# Residue replacements in a nanobody against a DUF6538 protein

The target was a DUF6538 domain-containing protein from Microvirga.

Target sequence: MVLKMASPWKDPKSGVFYLRVRVPTDLRAKVKGQTIGLPIGDKIVQAKAGETVKASLRTRDPREAKVRFSTALTALNDYWEAVRKGSQRLS

Starting nanobody, numbered sequentially along the chain: QVQLVESGGGLVQAGGSLRLSCGASGTIISKYNMGWYRQASGKQRELVASIYSYGLFVYADSVKGRFTISRDNAKNTVYLQMNSLKPEDTAVYYCKADSLSGLKLYSYWGQGTQVTVSS

This is the structural model for those sequences.
């Protein structure tokens, strides 16, 4: 069974939580060469659109990390859908 | 009917700054994914910067750290602040508004504004 990267990851050195999610395989070519600014707390955290998107959640509190992760992931999934629909707008 | 009108283009020396504006009419821009694209002579139109739902931003790597997209919902306007301009930023810049409504994508483009960066 392949584990999903759909939850906050804690850096053991700093105690800071991170968002780490895979870029959908069908979208990798379309988003190559882009930097994504994720809404995390009251700031924008930038992450390259490589094989994964990795961004600090800027907190050591697991409850705050969970909320920030959910918000950022929602924004990211909406972006993925927008990219897909852009490919289908012809005809 | 949705209309997008770009302004703020012009001639500027390398290292300079410009701010582009995209005024929208016929709709409320907060309901759209807004973006700036550019097309240099003989090249394909490329994404520069965009704002998506929930406050997500996207930048081309070539402009990251130099360009900032923003919007002012009260003025129904999207901006592109361009700093540290380089000759390779020379292009026609277009504003785009995308509506994600159900199964259909509706896209609107502005007329474009020329940006020329001299060395």
């Amino acid at each position: 069974m392949v584990l999903k990267m759909a939850s906050p990851w804690k850096d053991p050195k700093s105690g800071v939580f991170y968002l780490r999610v895979r870029v959908p395989t069908d979208l990798r070519a379309k988003v190559k060469g882009q930097t994504i600014g994720l809404p995390i707390g009251d700031k924008i955290v930038q992450a390259k659109a490589g094989e994964t998107v990795k961004a600090s959640l800027r907190t050591r509190d697991p409850r705050e990390a969970k909320v920030r992760f959910s918000t950022a992931l929602t924004a990211l999934n909406d972006y993925w859908e927008a990219v897909r629909k852009g490919s289908q707008r012809l005809s | 009917q949705v209309q997008l009108v770009e302004s703020g283009g012009g001639l500027v020396q390398a290292g300079g700054s410009l701010r582009l504006s995209c005024g929208a009419s016929g709709t409320i821009i907060s309901k759209y994914n807004m973006g700036w694209y550019r097309q240099a002579s003989g090249k394909q139109r490329e994404l520069v910067a965009s704002i998506y739902s929930y406050g997500l931003f996207v930048y081309a790597d070539s402009v990251k750290g130099r360009f900032t997209i923003s919007r002012d919902n009260a003025k129904n306007t999207v901006y592109l602040q361009m700093n540290s301009l380089k000759p390779e930023d020379t292009a026609v810049y277009y504003c785009k508004a995308d509506s994600l409504s159900g199964l259909k994508l509706y896209s609107y483009w502005g007329q474009g504004t020329q940006v020329t960066v001299s060395s």

All structures and binding outcomes described here were computed, not measured.

## Round 1: Y54R

Y54R, in the binder's CDR2, came out ahead of the starting design in the prediction. The tyrosine had rested against T74, A75 and D78 on a target helix. Arginine kept the contacts with T74 and A75 and formed a salt bridge with D78. Its long, positively tipped side chain probably suited this acidic spot better than a neutral ring. Y54R was carried forward.

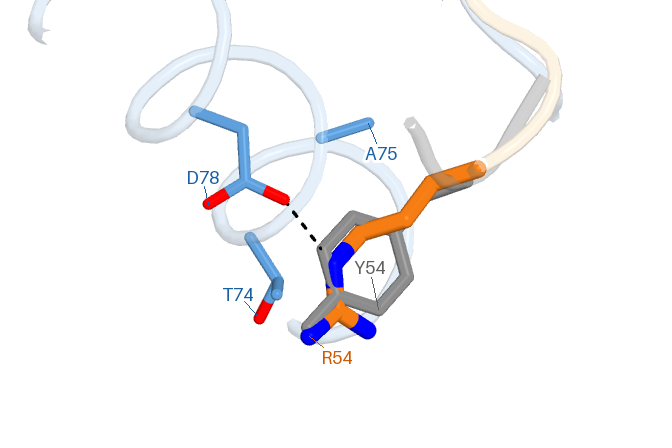
Y54R beside target T74, A75 and D78, with the old side chain in gray, the new one in orange and target residues in blue. In every panel, a dashed line is a polar contact in that particular model; the text counts only contacts that most of the models share.

## Round 2: L56E and Y59S

Together, the CDR2 replacements L56E and Y59S scored far below the best design so far. L56 had nestled among target I36, L38, A75, L76 and Y79, while Y59 shared a backbone hydrogen bond with target T35. The variant could not be placed reliably on the target and was dropped. Putting a charge in that hydrophobic patch was a likely cause, though the two effects were not separated.

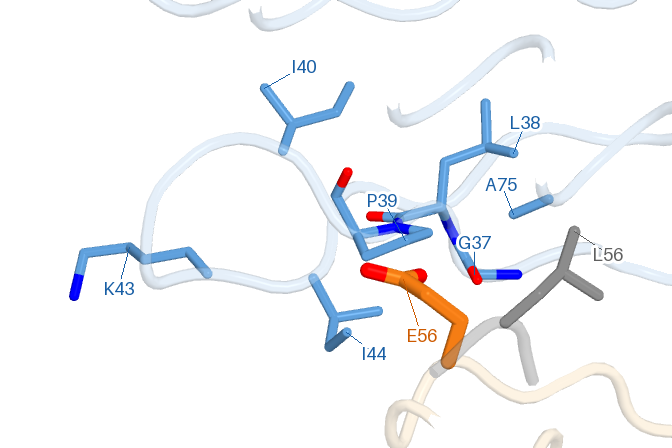
L56E laid onto the earlier design's pose, near target residues including L38, P39, I44 and A75.

## Round 3: L103G

L103G, in CDR3, was predicted to be damaging. The leucine had only grazed target K85, and glycine made a backbone hydrogen bond to it. Elsewhere, however, the binder's framework residue D61 lost hydrogen bonds to target G33 and T35, along with its packing against Q34. Those losses may have outweighed the new bond, and the replacement was set aside.

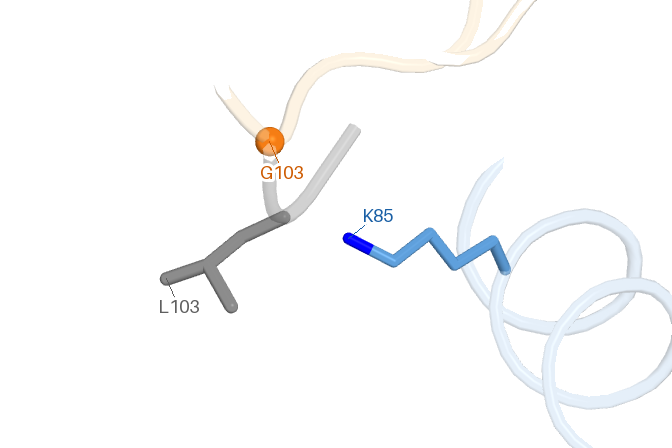
L103G next to target K85.

## Round 4: G102N

With G102N in CDR3, the design scored level with the best design so far. The glycine backbone had hydrogen-bonded to target K85, whereas asparagine found no lasting partner. Binder Y52 gained contact with target D78, perhaps offsetting the loss. G102 stayed.

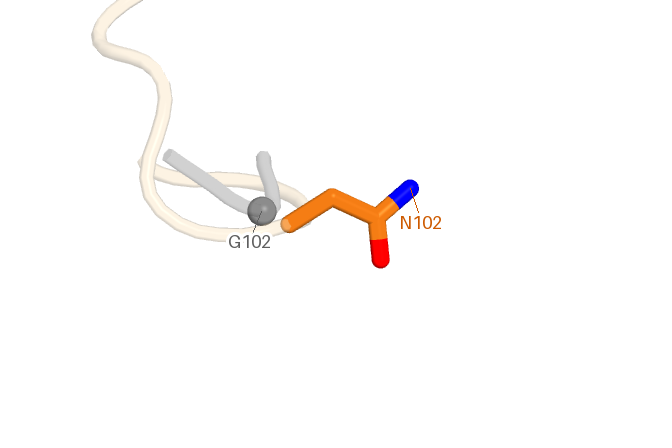
G102N, with no target residue close enough to draw.

## Round 5: Y52F and S99I

Pairing Y52F in CDR2 with S99I in CDR3 was predicted to be advantageous. Y52 had lain against target Y79 and A82, and phenylalanine kept both while also reaching D78 and Q88. Position 99 had no stable contact before or after, and binder G102 lost its hydrogen bond to target K85.

Removing the hydroxyl may have let the ring settle more snugly, but this round alone could not assign the credit. Both replacements joined Y54R in the best design so far.

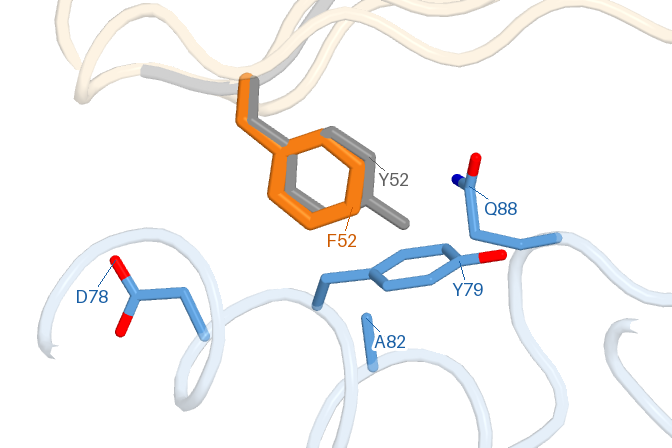
Y52F among target D78, Y79, A82 and Q88.

## Round 6: S50L and L105P

The combination of S50L in CDR2 and L105P in CDR3 came out far behind in the prediction. Position 50 traded a hydrogen bond to target Q88 for packing against Y79. Position 105 still touched target K85 but no longer S87. Binder D61 also lost contacts with target Q34 and T35, and binder L103 lost the backbone hydrogen bond it had by then formed with K85.

Leucine cannot replace serine's hydroxyl, and proline constrains a loop, so either could have done harm. Neither was kept.

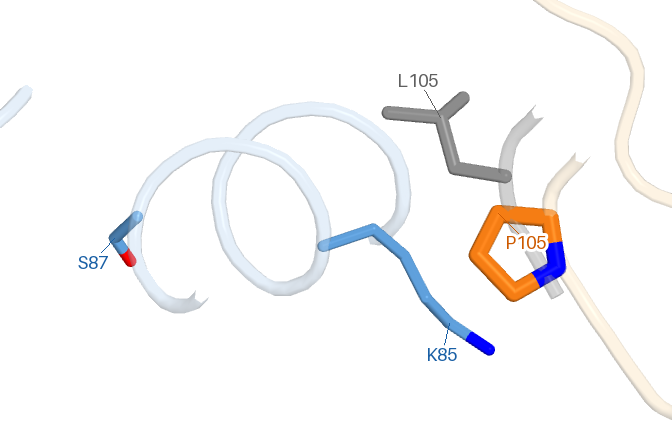
L105P beside target K85 and S87.

## Round 7: L103G

L103G, now made on the design carrying F52 and I99, scored above the best design so far. Leucine and glycine both made the backbone hydrogen bond to target K85. Elsewhere, binder L47 gained contact with target Q34, and binder F52 lost contact with D78.

These small shifts did not clearly explain the gain. The D61 losses of round 3 did not recur, however, which suggested that the effect of a flexible glycine depended on the surrounding sequence. L103G was carried forward.

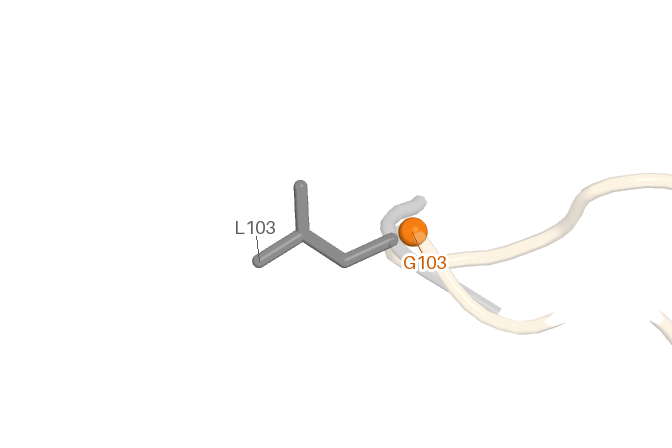
L103G, with no target residue near enough to be shown.

## Round 8: L56A

L56A was expected to give a much weaker binder. Leucine had spanned I36 and L38 on a target strand and A75, L76 and Y79 on the helix, but alanine reached only A75. Binder R54 also lost its contact with A75, although F52 regained target D78. Being nonpolar was apparently not enough without the bulk to fill this space. L56 was retained.

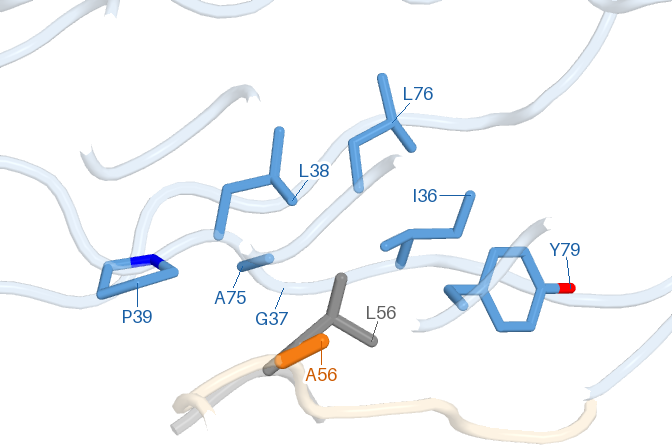
L56A among target residues including I36, L38, A75, L76 and Y79.

## Round 9: I28D and F57L

I28D in CDR1 and F57L in CDR2 were predicted to be tolerated as a pair, with no clear gain. Neither residue at position 28 engaged the target steadily. Leucine at 57 preserved the backbone hydrogen bond with target G37 and the packing against I44, so an aromatic ring seemed unnecessary there. Binder D61 lost its bond to the target T35 backbone and a salt bridge with K48, while F52 picked up target D78. The pair was not adopted.

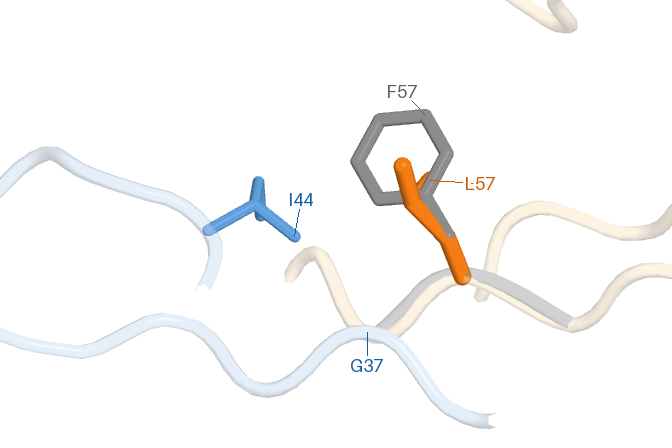
F57L beside target G37 and I44.

## Round 10: K104R

The CDR3 replacement K104R came out about even in the prediction. Neither lysine nor arginine held a contact with the target, and the only addition was binder L105 touching target G86. Exchanging one positive side chain for another at an unengaged position plausibly changed little. K104 remained.

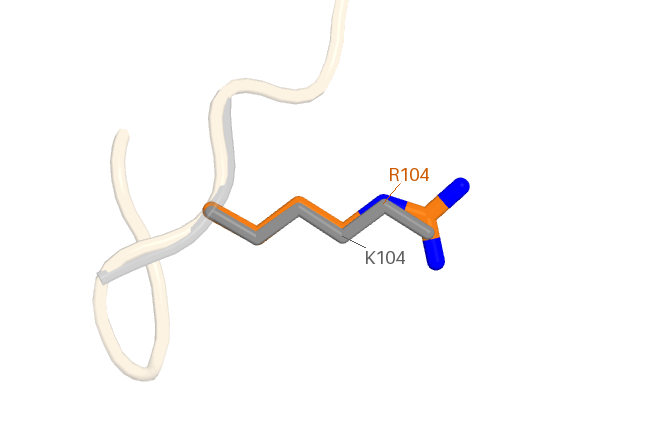
K104R, with no target residue within drawing range.

## Round 11: L56R

L56R was predicted to be severely damaging. The leucine had occupied the hydrophobic patch around target I36, L38 and L76, and with arginine no dependable bound arrangement emerged. Arginine has ample length, but its charge is costly to bury. Read alongside the alanine and glutamate variants, this suggested that the site needed both bulk and nonpolar character. The variant was discarded.

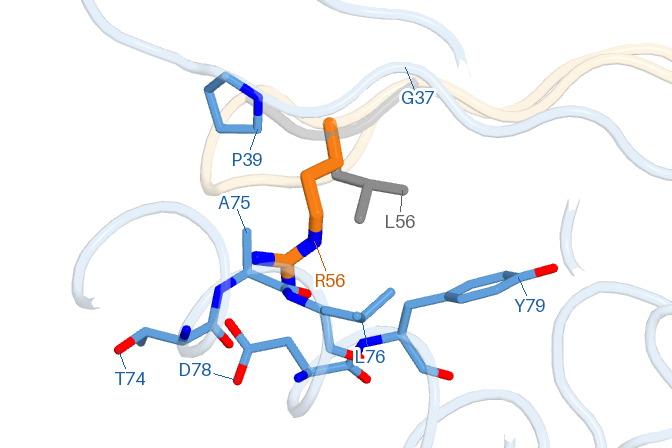
L56R laid onto the earlier design's pose, near target residues including G37, A75, L76 and Y79.

## Round 12: K96R

K96R, at the base of CDR3, scored about the same as the best design so far. Lysine had brushed target S87, and arginine skimmed G86, S87, R89 and L90. Binder L105 also gained contact with G86. The arginine's contacts were probably too glancing to matter, and K96 was kept.

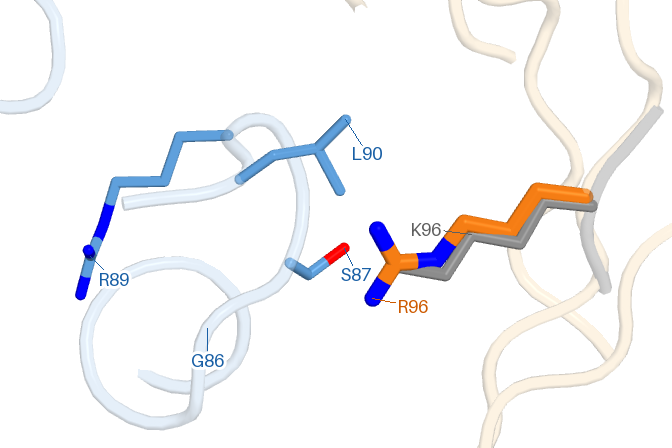
K96R near target G86, S87, R89 and L90.

## Round 13: R54P

R54P fell far behind in the prediction. Proline held none of the arginine's contacts, giving up both the packing against target T74 and A75 and the salt bridge with D78. The binder also shifted on the target, and its framework residues Y37 and L47 parted from target Q88 and Q34, respectively. Besides removing the charge, proline may have distorted CDR2. R54 stayed.

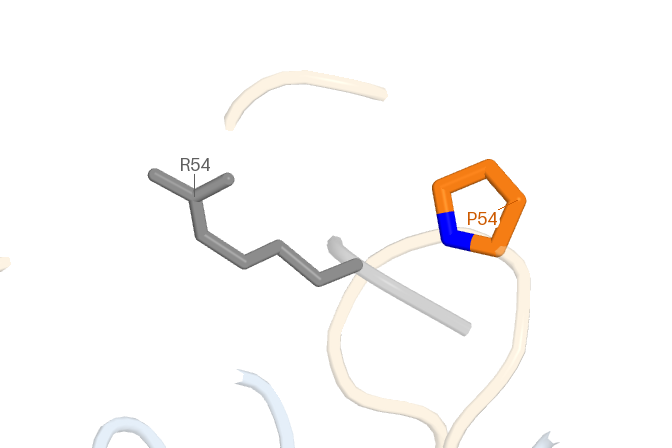
R54P with the old binder laid onto the new pose and no target residue close enough to draw.

## Round 14: G55M

The design with G55M in CDR2 was expected to be a far weaker binder. Glycine had sat just within reach of target G37, P39 and I44, and the methionine variant had no trustworthy placement. There may have been no room for a side chain, or the loop may have needed a backbone shape that glycine adopts easily. G55 was retained.

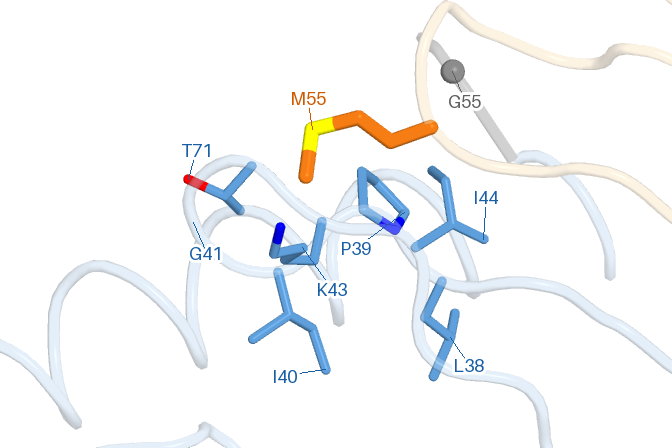
G55M laid onto the earlier design's pose, near target residues including L38, P39, I44 and T71.

## Round 15: V58P

V58P, also in CDR2, scored far below the best design so far. Valine had leaned against target Q34 and Y79, and no convincing complex was predicted with proline. The flanking binder residues, F57 and Y59, had paired backbone to backbone with target G37 and T35. Proline lacks an amide hydrogen and fits poorly in strands, so it probably disturbed that pairing. It was rejected.

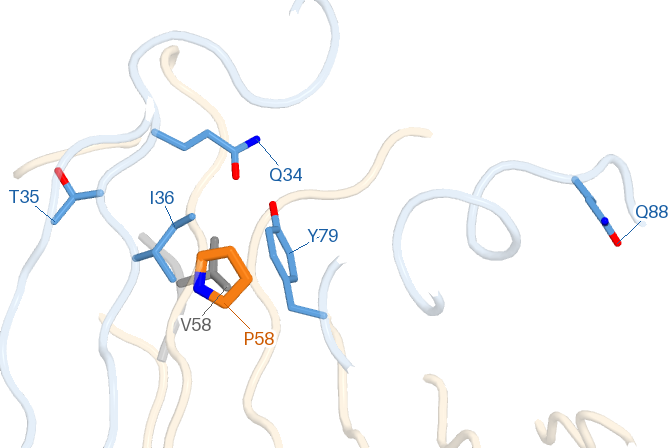
V58P with target Q34, T35, I36, Y79 and Q88.

## Round 16: F52Y

Restoring the original tyrosine with F52Y came out behind in the prediction. The ring still met target Y79 and A82 but lost Q88. Binder Y37 and S50 also lost their hydrogen bonds to Q88, and L47 no longer pressed against it.

Because I99 stayed in place, this round isolated the advantage of phenylalanine in this design. The hydroxyl seemed to keep target Q88 from settling among its binder partners. F52 was kept.

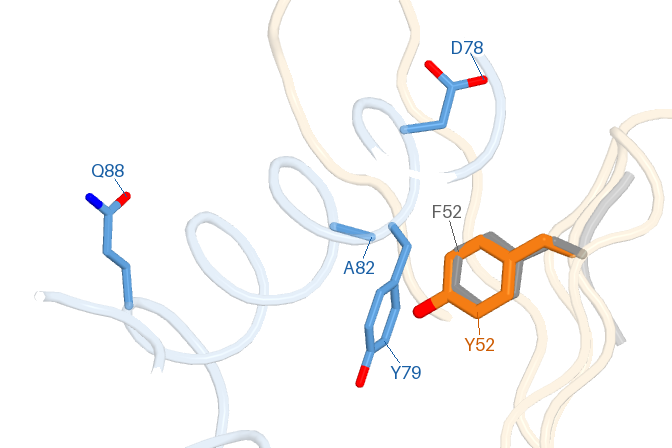
F52Y among target D78, Y79, A82 and Q88.

## Round 17: L105E

L105E, in CDR3, was predicted to be strongly damaging. Leucine had touched target K85 and S87, while glutamate kept only the packing against K85, forming no salt bridge despite the opposite charges. Binder Y37 lost its hold on target Q88, and L47 lost Q34. New contacts from binder F52 to target D78 and binder K64 to target Q46 evidently did not compensate. Leucine may have helped seat the target's loop against the framework, and it stayed.

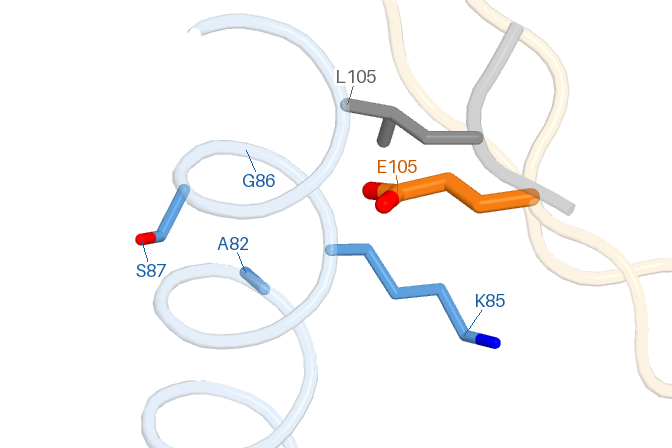
L105E near target A82, K85, G86 and S87.

## The design with Y52F, Y54R, S99I and L103G

The best design overall came from round 7 and carried Y52F, Y54R, S99I and L103G. It scored far above the starting nanobody, and its interface was predicted with confidence.

Final sequence: QVQLVESGGGLVQAGGSLRLSCGASGTIISKYNMGWYRQASGKQRELVASIFSRGLFVYADSVKGRFTISRDNAKNTVYLQMNSLKPEDTAVYYCKADILSGGKLYSYWGQGTQVTVSS

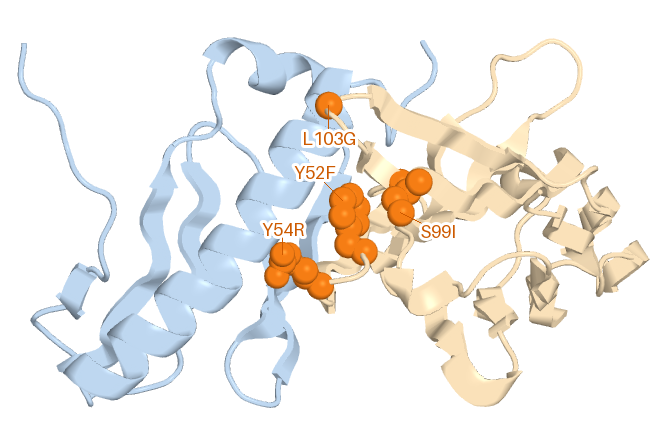
The whole final complex, with the target in pale blue, the binder in pale orange and side chains that differ from the start as orange spheres.

## What this target wants from a binder

The predictions favored an interface built around CDR2. Position 56 called for a bulky hydrophobic side chain, such as leucine, between the target's strand and helix. Arginine suited position 54, opposite target D78, and phenylalanine was preferred to tyrosine at 52. Binder residues 57, 59 and 61 bonded backbone to backbone with target G37, T35 and G33, with G55 and V58 apparently supporting that arrangement.

A second patch held the target's C-terminal region. Binder Y37, L47, S50 and F52 surrounded target Q88, while L100 and L105 supplied nonpolar packing around target K85. Glycine at 103 helped only in the design that already carried F52 and I99, and I99 was never tested alone.

The predictions argued against shrinking or charging position 56, a bulky residue at 55, proline at 54 or 58, glutamate at 105, and the S50L and L105P pair. K96R, G102N, K104R and the I28D and F57L pair were tolerated but offered no predicted advantage.